The starting design is an antibody Fv directed at ferrous iron transport protein A from Oscillatoriales.

Target sequence: MNTNTYLRNLAVGCRGRVVGYEMVSGGYTGRLISMGLTPGTEFTLTRHMPLGGCVEIEVQGCNLSLRKHEADALCIEEVDEESTDIEFYN

Starting design: VH: QVQLVQSGAEVKKPGSSVKVSCKASGGTIRKLKISWVRQAPGQGLEWMGWISPKHGYANYAQKFQGRVIITADESSNTAYMELNSLKSEDTAVYYCAKMVLVKSRDSDSVNIRIIGIWGQGTMVTVSS VL: DIVLTQTPLSLPVSLGDQASISCRSSQSLLLSDGNSDLHWYLQKPGQSPKLLIYKASNLASGVPDRFSGSGSGTDFTLKISRVEAEDLGVYFCSQTLSARSHTFGAGTKLELK

Binder residues carry H: for the heavy chain or L: for the light chain, and target residues have no prefix. Numbering is sequential along each chain. All structures and binding effects here are computed predictions, not laboratory measurements.

The long CDR-H3 loop pairs its backbone with Glu87 and Tyr89 in the target's acidic tail and also reaches Asn9 and Ala11. CDR-H2 rests against Gly13, Arg15 and Thr44, while CDR-L3 runs along the strand from Thr46 to His48. Each step modifies the reference, meaning the best design so far.

## Step 1

Is H:Lys33Arg/H:Trp50Thr/H:Tyr57Lys/H:Lys103Tyr predicted to bind less or more avidly than the reference?

Less avidly. In the reference, H:Trp50 covers Gly13, H:Tyr57 contacts Thr44 and Glu58, and H:Lys103 lies against Ile86 and Phe88. Removing two aromatic rings may cost packing, but the variant cannot be placed reliably, so its contacts are unknown.

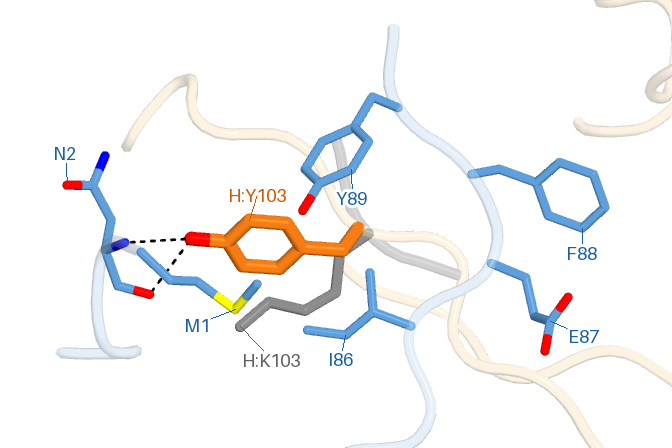
H:Lys103Tyr near Ile86 to Tyr89, with the old side chain gray, the new one orange and target residues blue. Dashes in these pictures mark polar contacts in a single prediction; the text counts only contacts that most of the models share.

## Step 2

Can H:Ser52Thr/H:Leu101Ala out-bind the reference?

No, it is predicted to fall short. H:Ser52 has no stable contact, and H:Leu101 bonds to Glu87 through its backbone, as alanine also could. With no dependable structure for the variant, the contacts leave the loss unexplained.

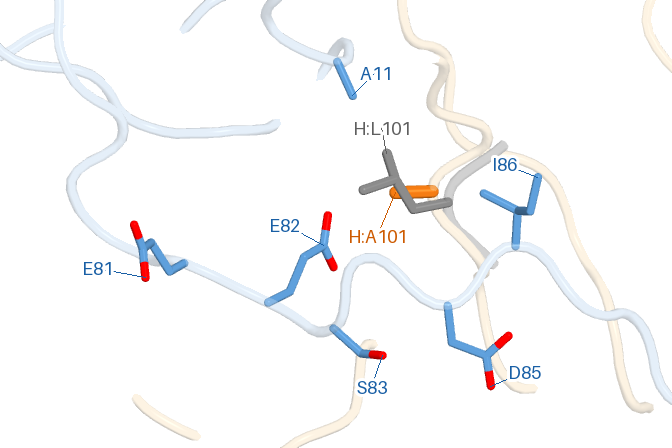
H:Leu101Ala near Ala11, Glu82, Asp85 and Ile86.

## Step 3

Should I prioritize H:Arg113Lys/L:Tyr54Trp when choosing binders to make?

There is no particular reason to; predicted binding is about the same. Lysine keeps the positive charge and, like arginine, only grazes the stretch from Ala11 to Cys14. Tryptophan rests on Tyr89 as tyrosine does. The starting design remains the reference.

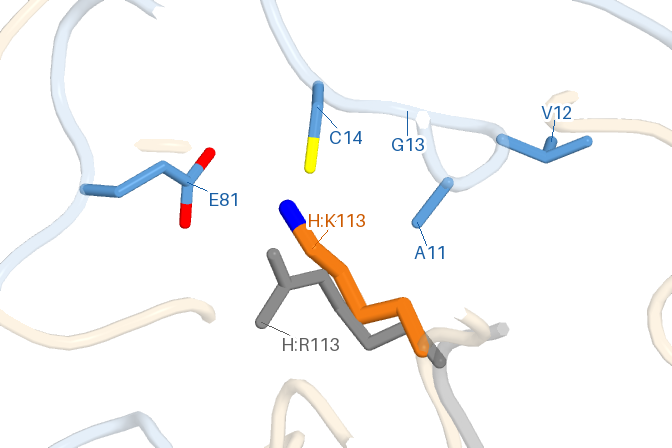
H:Arg113Lys near Ala11 to Cys14.

## Step 4

Suppose someone swaps in H:Lys103Arg/H:Ser107Pro/H:Asn111Ser/L:Ala99Val. Is that an upgrade for binding?

Yes, a predicted upgrade, and all four changes are carried forward. H:Arg103 gains a salt bridge to Glu78, though it gives up lysine's backbone bonds to the tail and its packing on Phe88. The larger L:Val99 adds a nonpolar contact with Val12 while still holding Thr46. H:Pro107 and H:Ser111 preserve the hydrogen bonds to Asn9. Either new contact could help, but neither is tested alone.

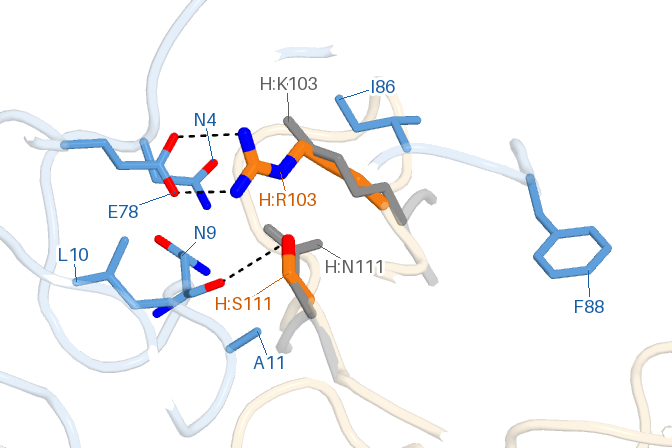
H:Lys103Arg/H:Asn111Ser with Asn9, Ala11, Glu78 and Ile86.

## Step 5

Should H:Val110Thr bind less or more avidly than the reference?

Far more avidly, by prediction, and it becomes the reference. Threonine is close to valine in shape and keeps the packing on His48, while its hydroxyl allows a new hydrogen bond to the backbone of Arg8. This single change owns the gain, probably because it adds a polar contact without sacrificing fit.

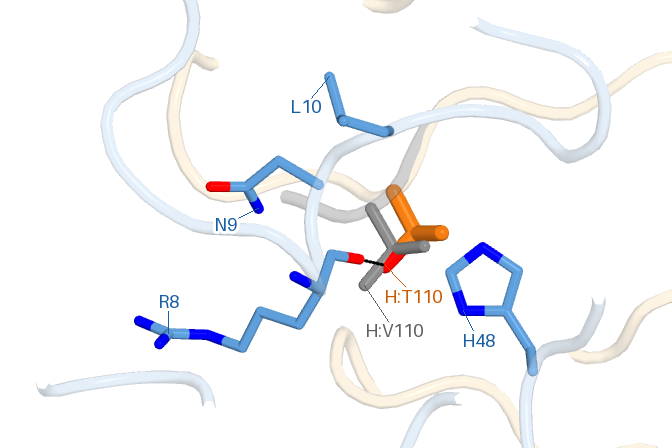
H:Val110Thr with Arg8, Asn9, Leu10 and His48.

## Step 6

Can H:Arg105Leu/H:Ser111Asn/H:Ile112Val/H:Arg113Thr out-bind the reference?

No, its computed binding is weaker. In the current reference, H:Arg105 lies along Glu87 to Tyr89 and forms a salt bridge with Glu87, whereas leucine only brushes Phe88. H:Thr113 keeps the bond to the Val12 backbone but loses arginine's salt bridge to Glu82. The other two positions change little, so removing positive charges beside the acidic tail is the likelier cause.

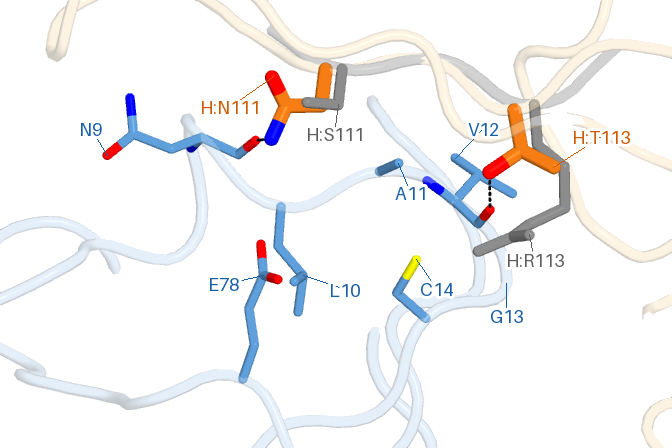
H:Ser111Asn/H:Arg113Thr beside Asn9 to Cys14.

## Step 7

Does H:Ser52Arg/L:Ser98Glu deserve priority?

No; predicted binding falls sharply. L:Glu98 adds a salt bridge to the existing contact with Arg47, and H:Arg52 skims Gly13, Arg15 and Val79 to Glu81, where serine has no lasting contact. Elsewhere, H:Leu101 leaves Glu82 and pairs with Glu87. That rearrangement of the tail may outweigh the new bridge.

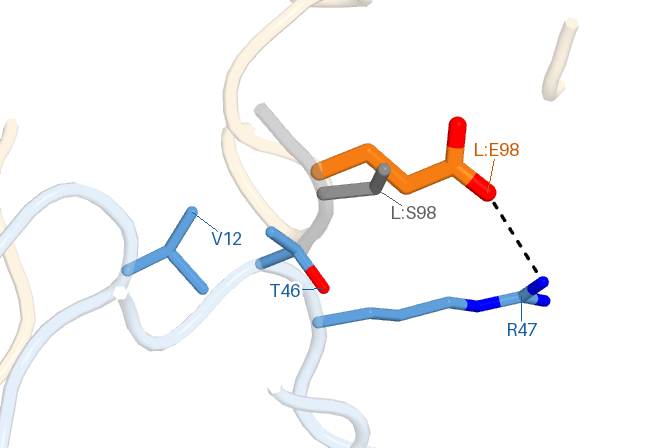
L:Ser98Glu with Val12, Thr46 and Arg47.

## Step 8

Would swapping in H:Lys33Arg/H:Lys54Arg/H:Val100Ile/H:Leu101Met be an upgrade?

No, it is a large predicted downgrade. The lysines' salt bridges to Glu82 and Asp80 give way to an H:Arg33 bond to the Gly13 backbone and H:Arg54 packing on Glu81. H:Ile100 has less contact with Asp85 than valine does. H:Met101 reaches Ala11 and Cys14, but its backbone pairs with Glu87 instead of Asp85 and Ile86. The altered hold on the tail may be responsible, though no one change can be blamed.

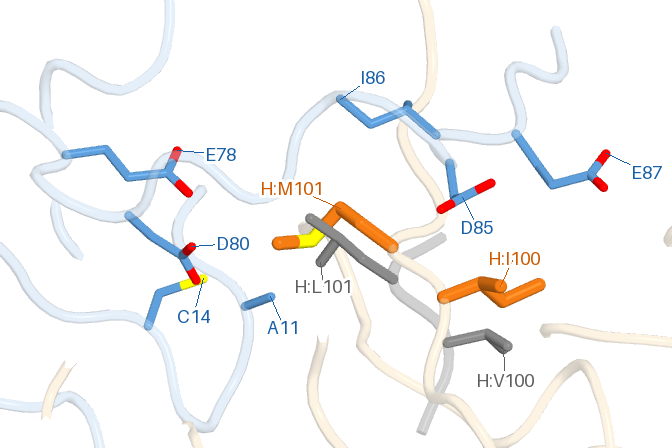
H:Leu101Met/H:Val100Ile with Ala11, Cys14 and Asp85 to Glu87.

## Step 9

Does L:Asn35Asp bind less or more avidly than the reference?

Far less avidly, according to the prediction. Asparagine has no consistent contact here, and aspartate only just reaches Tyr89. Yet H:Val100 loses Asp85, and H:Leu101 again moves from Glu82 to Glu87. One plausible reading is that the added negative charge repels the acidic tail into a poorer arrangement.

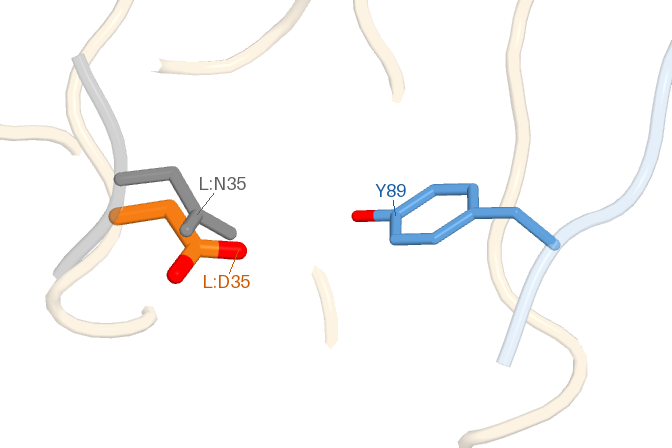
L:Asn35Asp beside Tyr89.

## Step 10

Can H:Arg103Tyr/H:Ser104Asn/H:Asp108Trp/L:Leu31Thr out-bind the reference?

No, it is expected to fall far short. In the reference, H:Arg103 bridges to Glu78, H:Ser104 meets Phe88, H:Asp108 grazes Asn9 and L:Leu31 leans on His48. Tyrosine cannot form that salt bridge, which may matter, but the variant's placement is too uncertain to show new contacts.

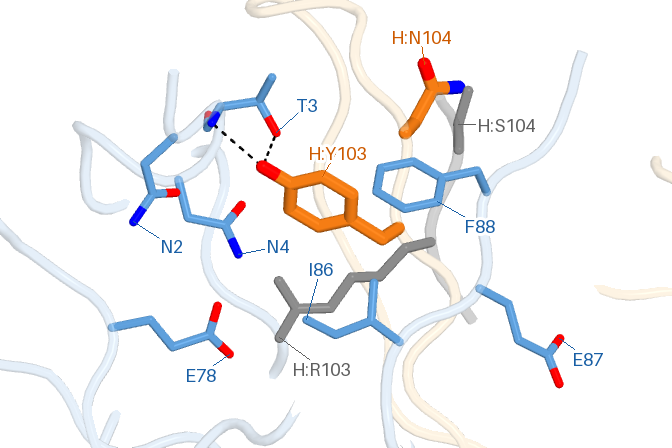
H:Arg103Tyr/H:Ser104Asn with Glu78 and Ile86 to Phe88.

## Step 11

Should I move H:Asp106Thr/L:Ser98Glu up my list of binders to make?

No, move it down; modelled binding drops steeply. Both aspartate and threonine at H:106 scarcely reach Asn90. L:Glu98 again bridges to Arg47, while H:Val100 loses Asp85 and H:Leu101 loses Glu82. L:Ser98Glu is not tested alone, but in neither pairing does its salt bridge rescue the design.

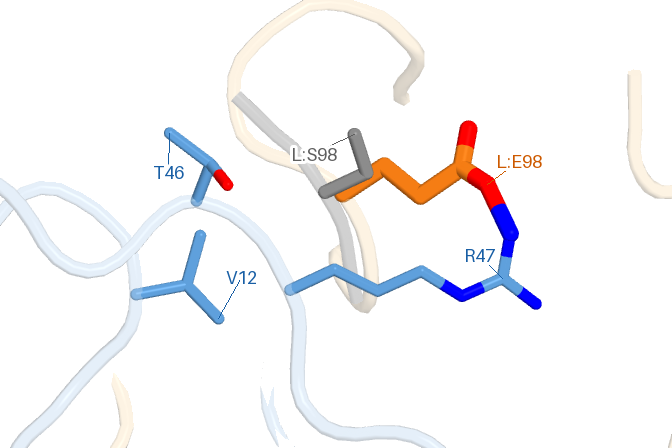
L:Ser98Glu beside Arg47, Thr46 and Val12.

## Step 12

Suppose H:Ser111Gly/L:Leu97Trp goes in. Is binding upgraded?

No, the prediction is a severe downgrade, with no trustworthy structure. Both original residues pair with the target backbone, H:Ser111 at Asn9 and L:Leu97 at His48. Flexible glycine or bulky tryptophan could disturb those pairings, although that is conjecture.

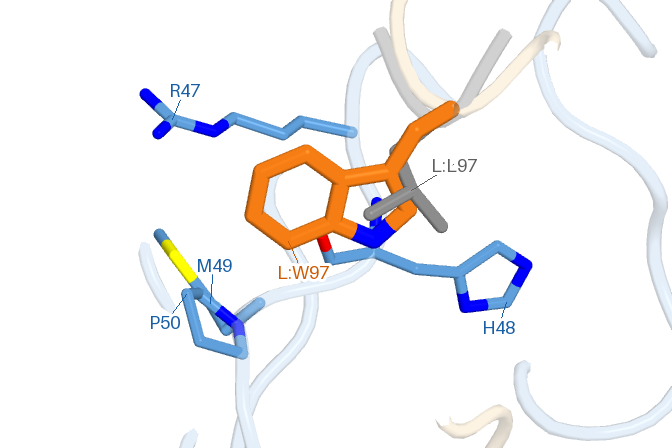
L:Leu97Trp beside Arg47 to Pro50.

## Step 13

Would you expect H:Lys33Ser/H:Ser104Gly to bind less or more avidly than the reference?

More avidly, in the prediction, and both changes join the reference. Locally, contacts are lost: H:Ser33 lacks the salt bridge to Glu82, and H:Gly104 hardly meets Phe88. CDR-H2 also trades bonds to Asp80 and Glu58 for bonds from H:Lys54 and H:Tyr57 to the backbones of Glu81 and Gly13. Smaller residues may let the loops settle better, but the contacts do not clearly explain the gain.

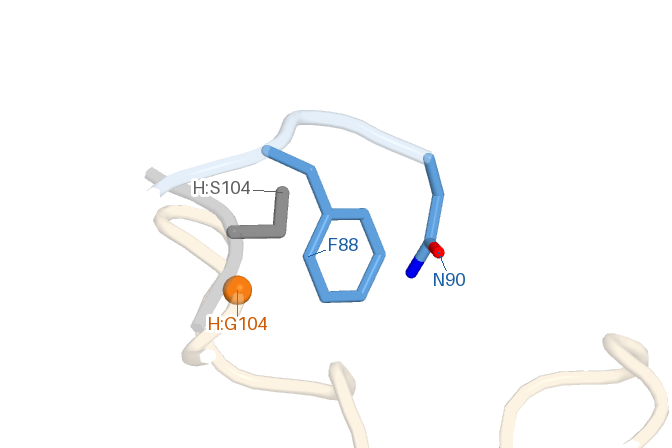
H:Ser104Gly near Phe88 and Asn90.

## Step 14

Can H:Arg105Tyr/H:Arg113Leu/L:Asp33Thr/L:Ser98Gly out-bind the reference?

No, it falls far short in the prediction and has no reliable placement. In the reference, L:Asp33 lightly touches the tail and L:Ser98 rests on Arg47. The greater cost may be removing the arginines that bridge to Glu87 and Glu82, as in step 6.

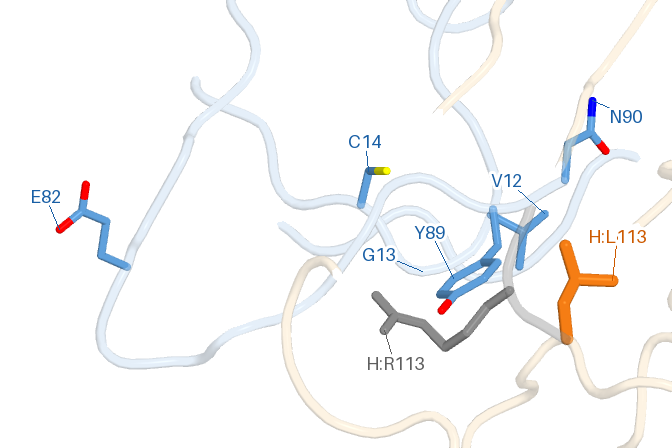
H:Arg113Leu with Val12 to Cys14 and Glu82.

## Step 15

Is H:Arg103Tyr/H:Ser111Asn/H:Ile112Val/L:Leu97Phe worth prioritizing?

No; computed binding is much weaker. H:Tyr103 replaces the Glu78 salt bridge with a hydrogen bond, loses Glu82 and Thr84, and shifts its backbone pairing from Ile86 and Phe88 to Glu87 and Tyr89. H:Asn111 loses packing on Ala11, while H:112 stays peripheral. L:Phe97 gains Met49 and Pro50, apparently too little to compensate.

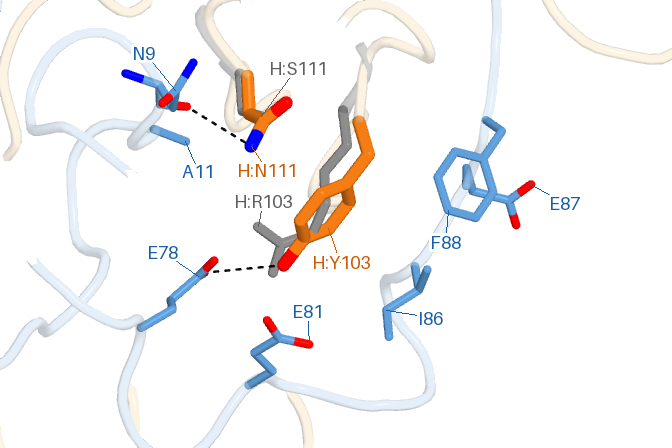
H:Arg103Tyr/H:Ser111Asn with Asn9, Ala11, Glu78 and Ile86 to Phe88.

## Step 16

Would H:Val102Tyr/H:Gly104Ile/H:Ser109Gln/H:Arg113Lys be an upgrade for binding?

No, it is a major predicted downgrade. H:Val102 sits against Ile86 and Phe88, but neither H:Tyr102 nor H:Ile104 holds any contact. H:Gln109 keeps Asn9 and loses Asn90, and H:Lys113 exchanges Val12 and Glu82 for a bridge to Glu81. The binder shifts on the target, perhaps because the bulkier loop no longer fits along the tail.

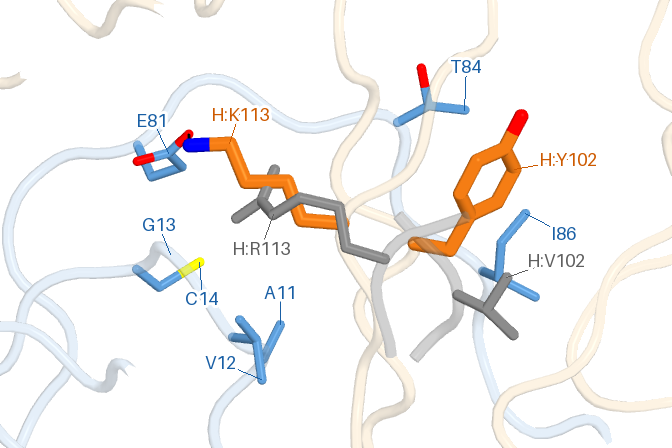
H:Arg113Lys/H:Val102Tyr with Val12, Glu81, Thr84 and Ile86.

## Step 17

Is H:Thr110Ile/H:Arg113Ala predicted to bind less or more avidly than the reference?

Far less avidly. Isoleucine lacks the hydroxyl that accompanies the bond to Arg8, and alanine cannot bridge to Glu82. Both losses probably matter, though the modelled complex is too uncertain to confirm either.

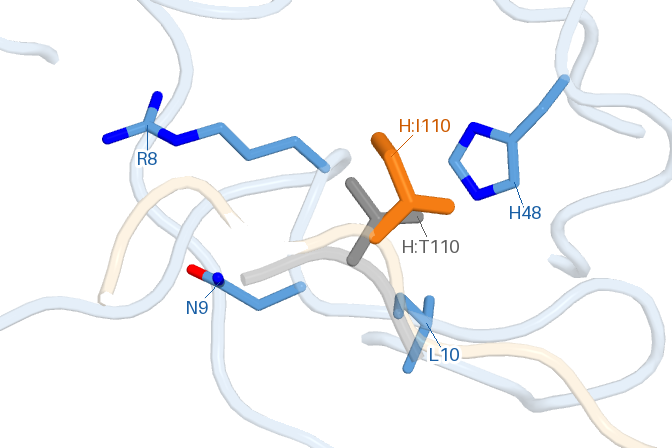
H:Thr110Ile with Arg8, Asn9, Leu10 and His48.

## What the target asks of a binder

The best design overall comes from step 13 and is predicted to bind far better than the start. It carries H:Lys33Ser/H:Lys103Arg/H:Ser104Gly/H:Ser107Pro/H:Val110Thr/H:Asn111Ser/L:Ala99Val.

Final design: VH: QVQLVQSGAEVKKPGSSVKVSCKASGGTIRKLSISWVRQAPGQGLEWMGWISPKHGYANYAQKFQGRVIITADESSNTAYMELNSLKSEDTAVYYCAKMVLVRGRDPDSTSIRIIGIWGQGTMVTVSS VL: DIVLTQTPLSLPVSLGDQASISCRSSQSLLLSDGNSDLHWYLQKPGQSPKLLIYKASNLASGVPDRFSGSGSGTDFTLKISRVEAEDLGVYFCSQTLSVRSHTFGAGTKLELK

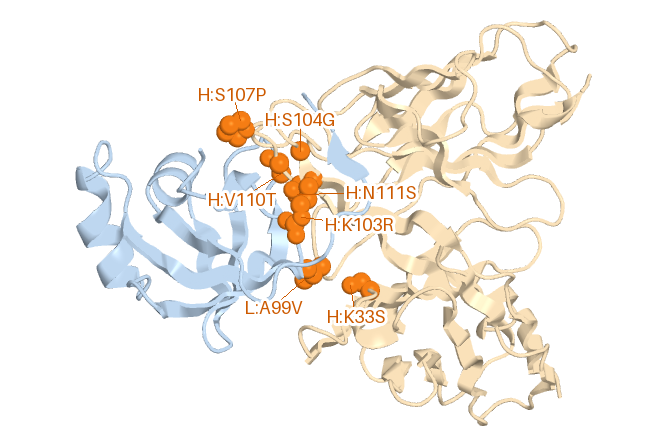
The final complex, with the target pale blue, the binder pale orange and side chains that differ from the start as orange spheres.

The predictions favor a CDR-H3 whose backbone pairs with the tail at Asp85, Ile86 and Phe88, with aliphatic residues at H:100 to H:102 and a small one at H:104. They also favor arginines at H:103, H:105 and H:113, facing Glu78, Glu87 and Glu82, although that evidence comes from combined changes. The clearest single gain is threonine at H:110, which both rests on His48 and bonds to the Arg8 backbone. H:Ser111 holds Asn9, while L:Leu97 and L:Val99 hold the strand from Thr46 to His48.

The predictions disfavor aspartate at L:35, along with combinations that remove those arginines or put bulky residues at H:102 and H:104. An added salt bridge or hydrophobic contact is not expected to help if CDR-H3 loses its arrangement along the tail.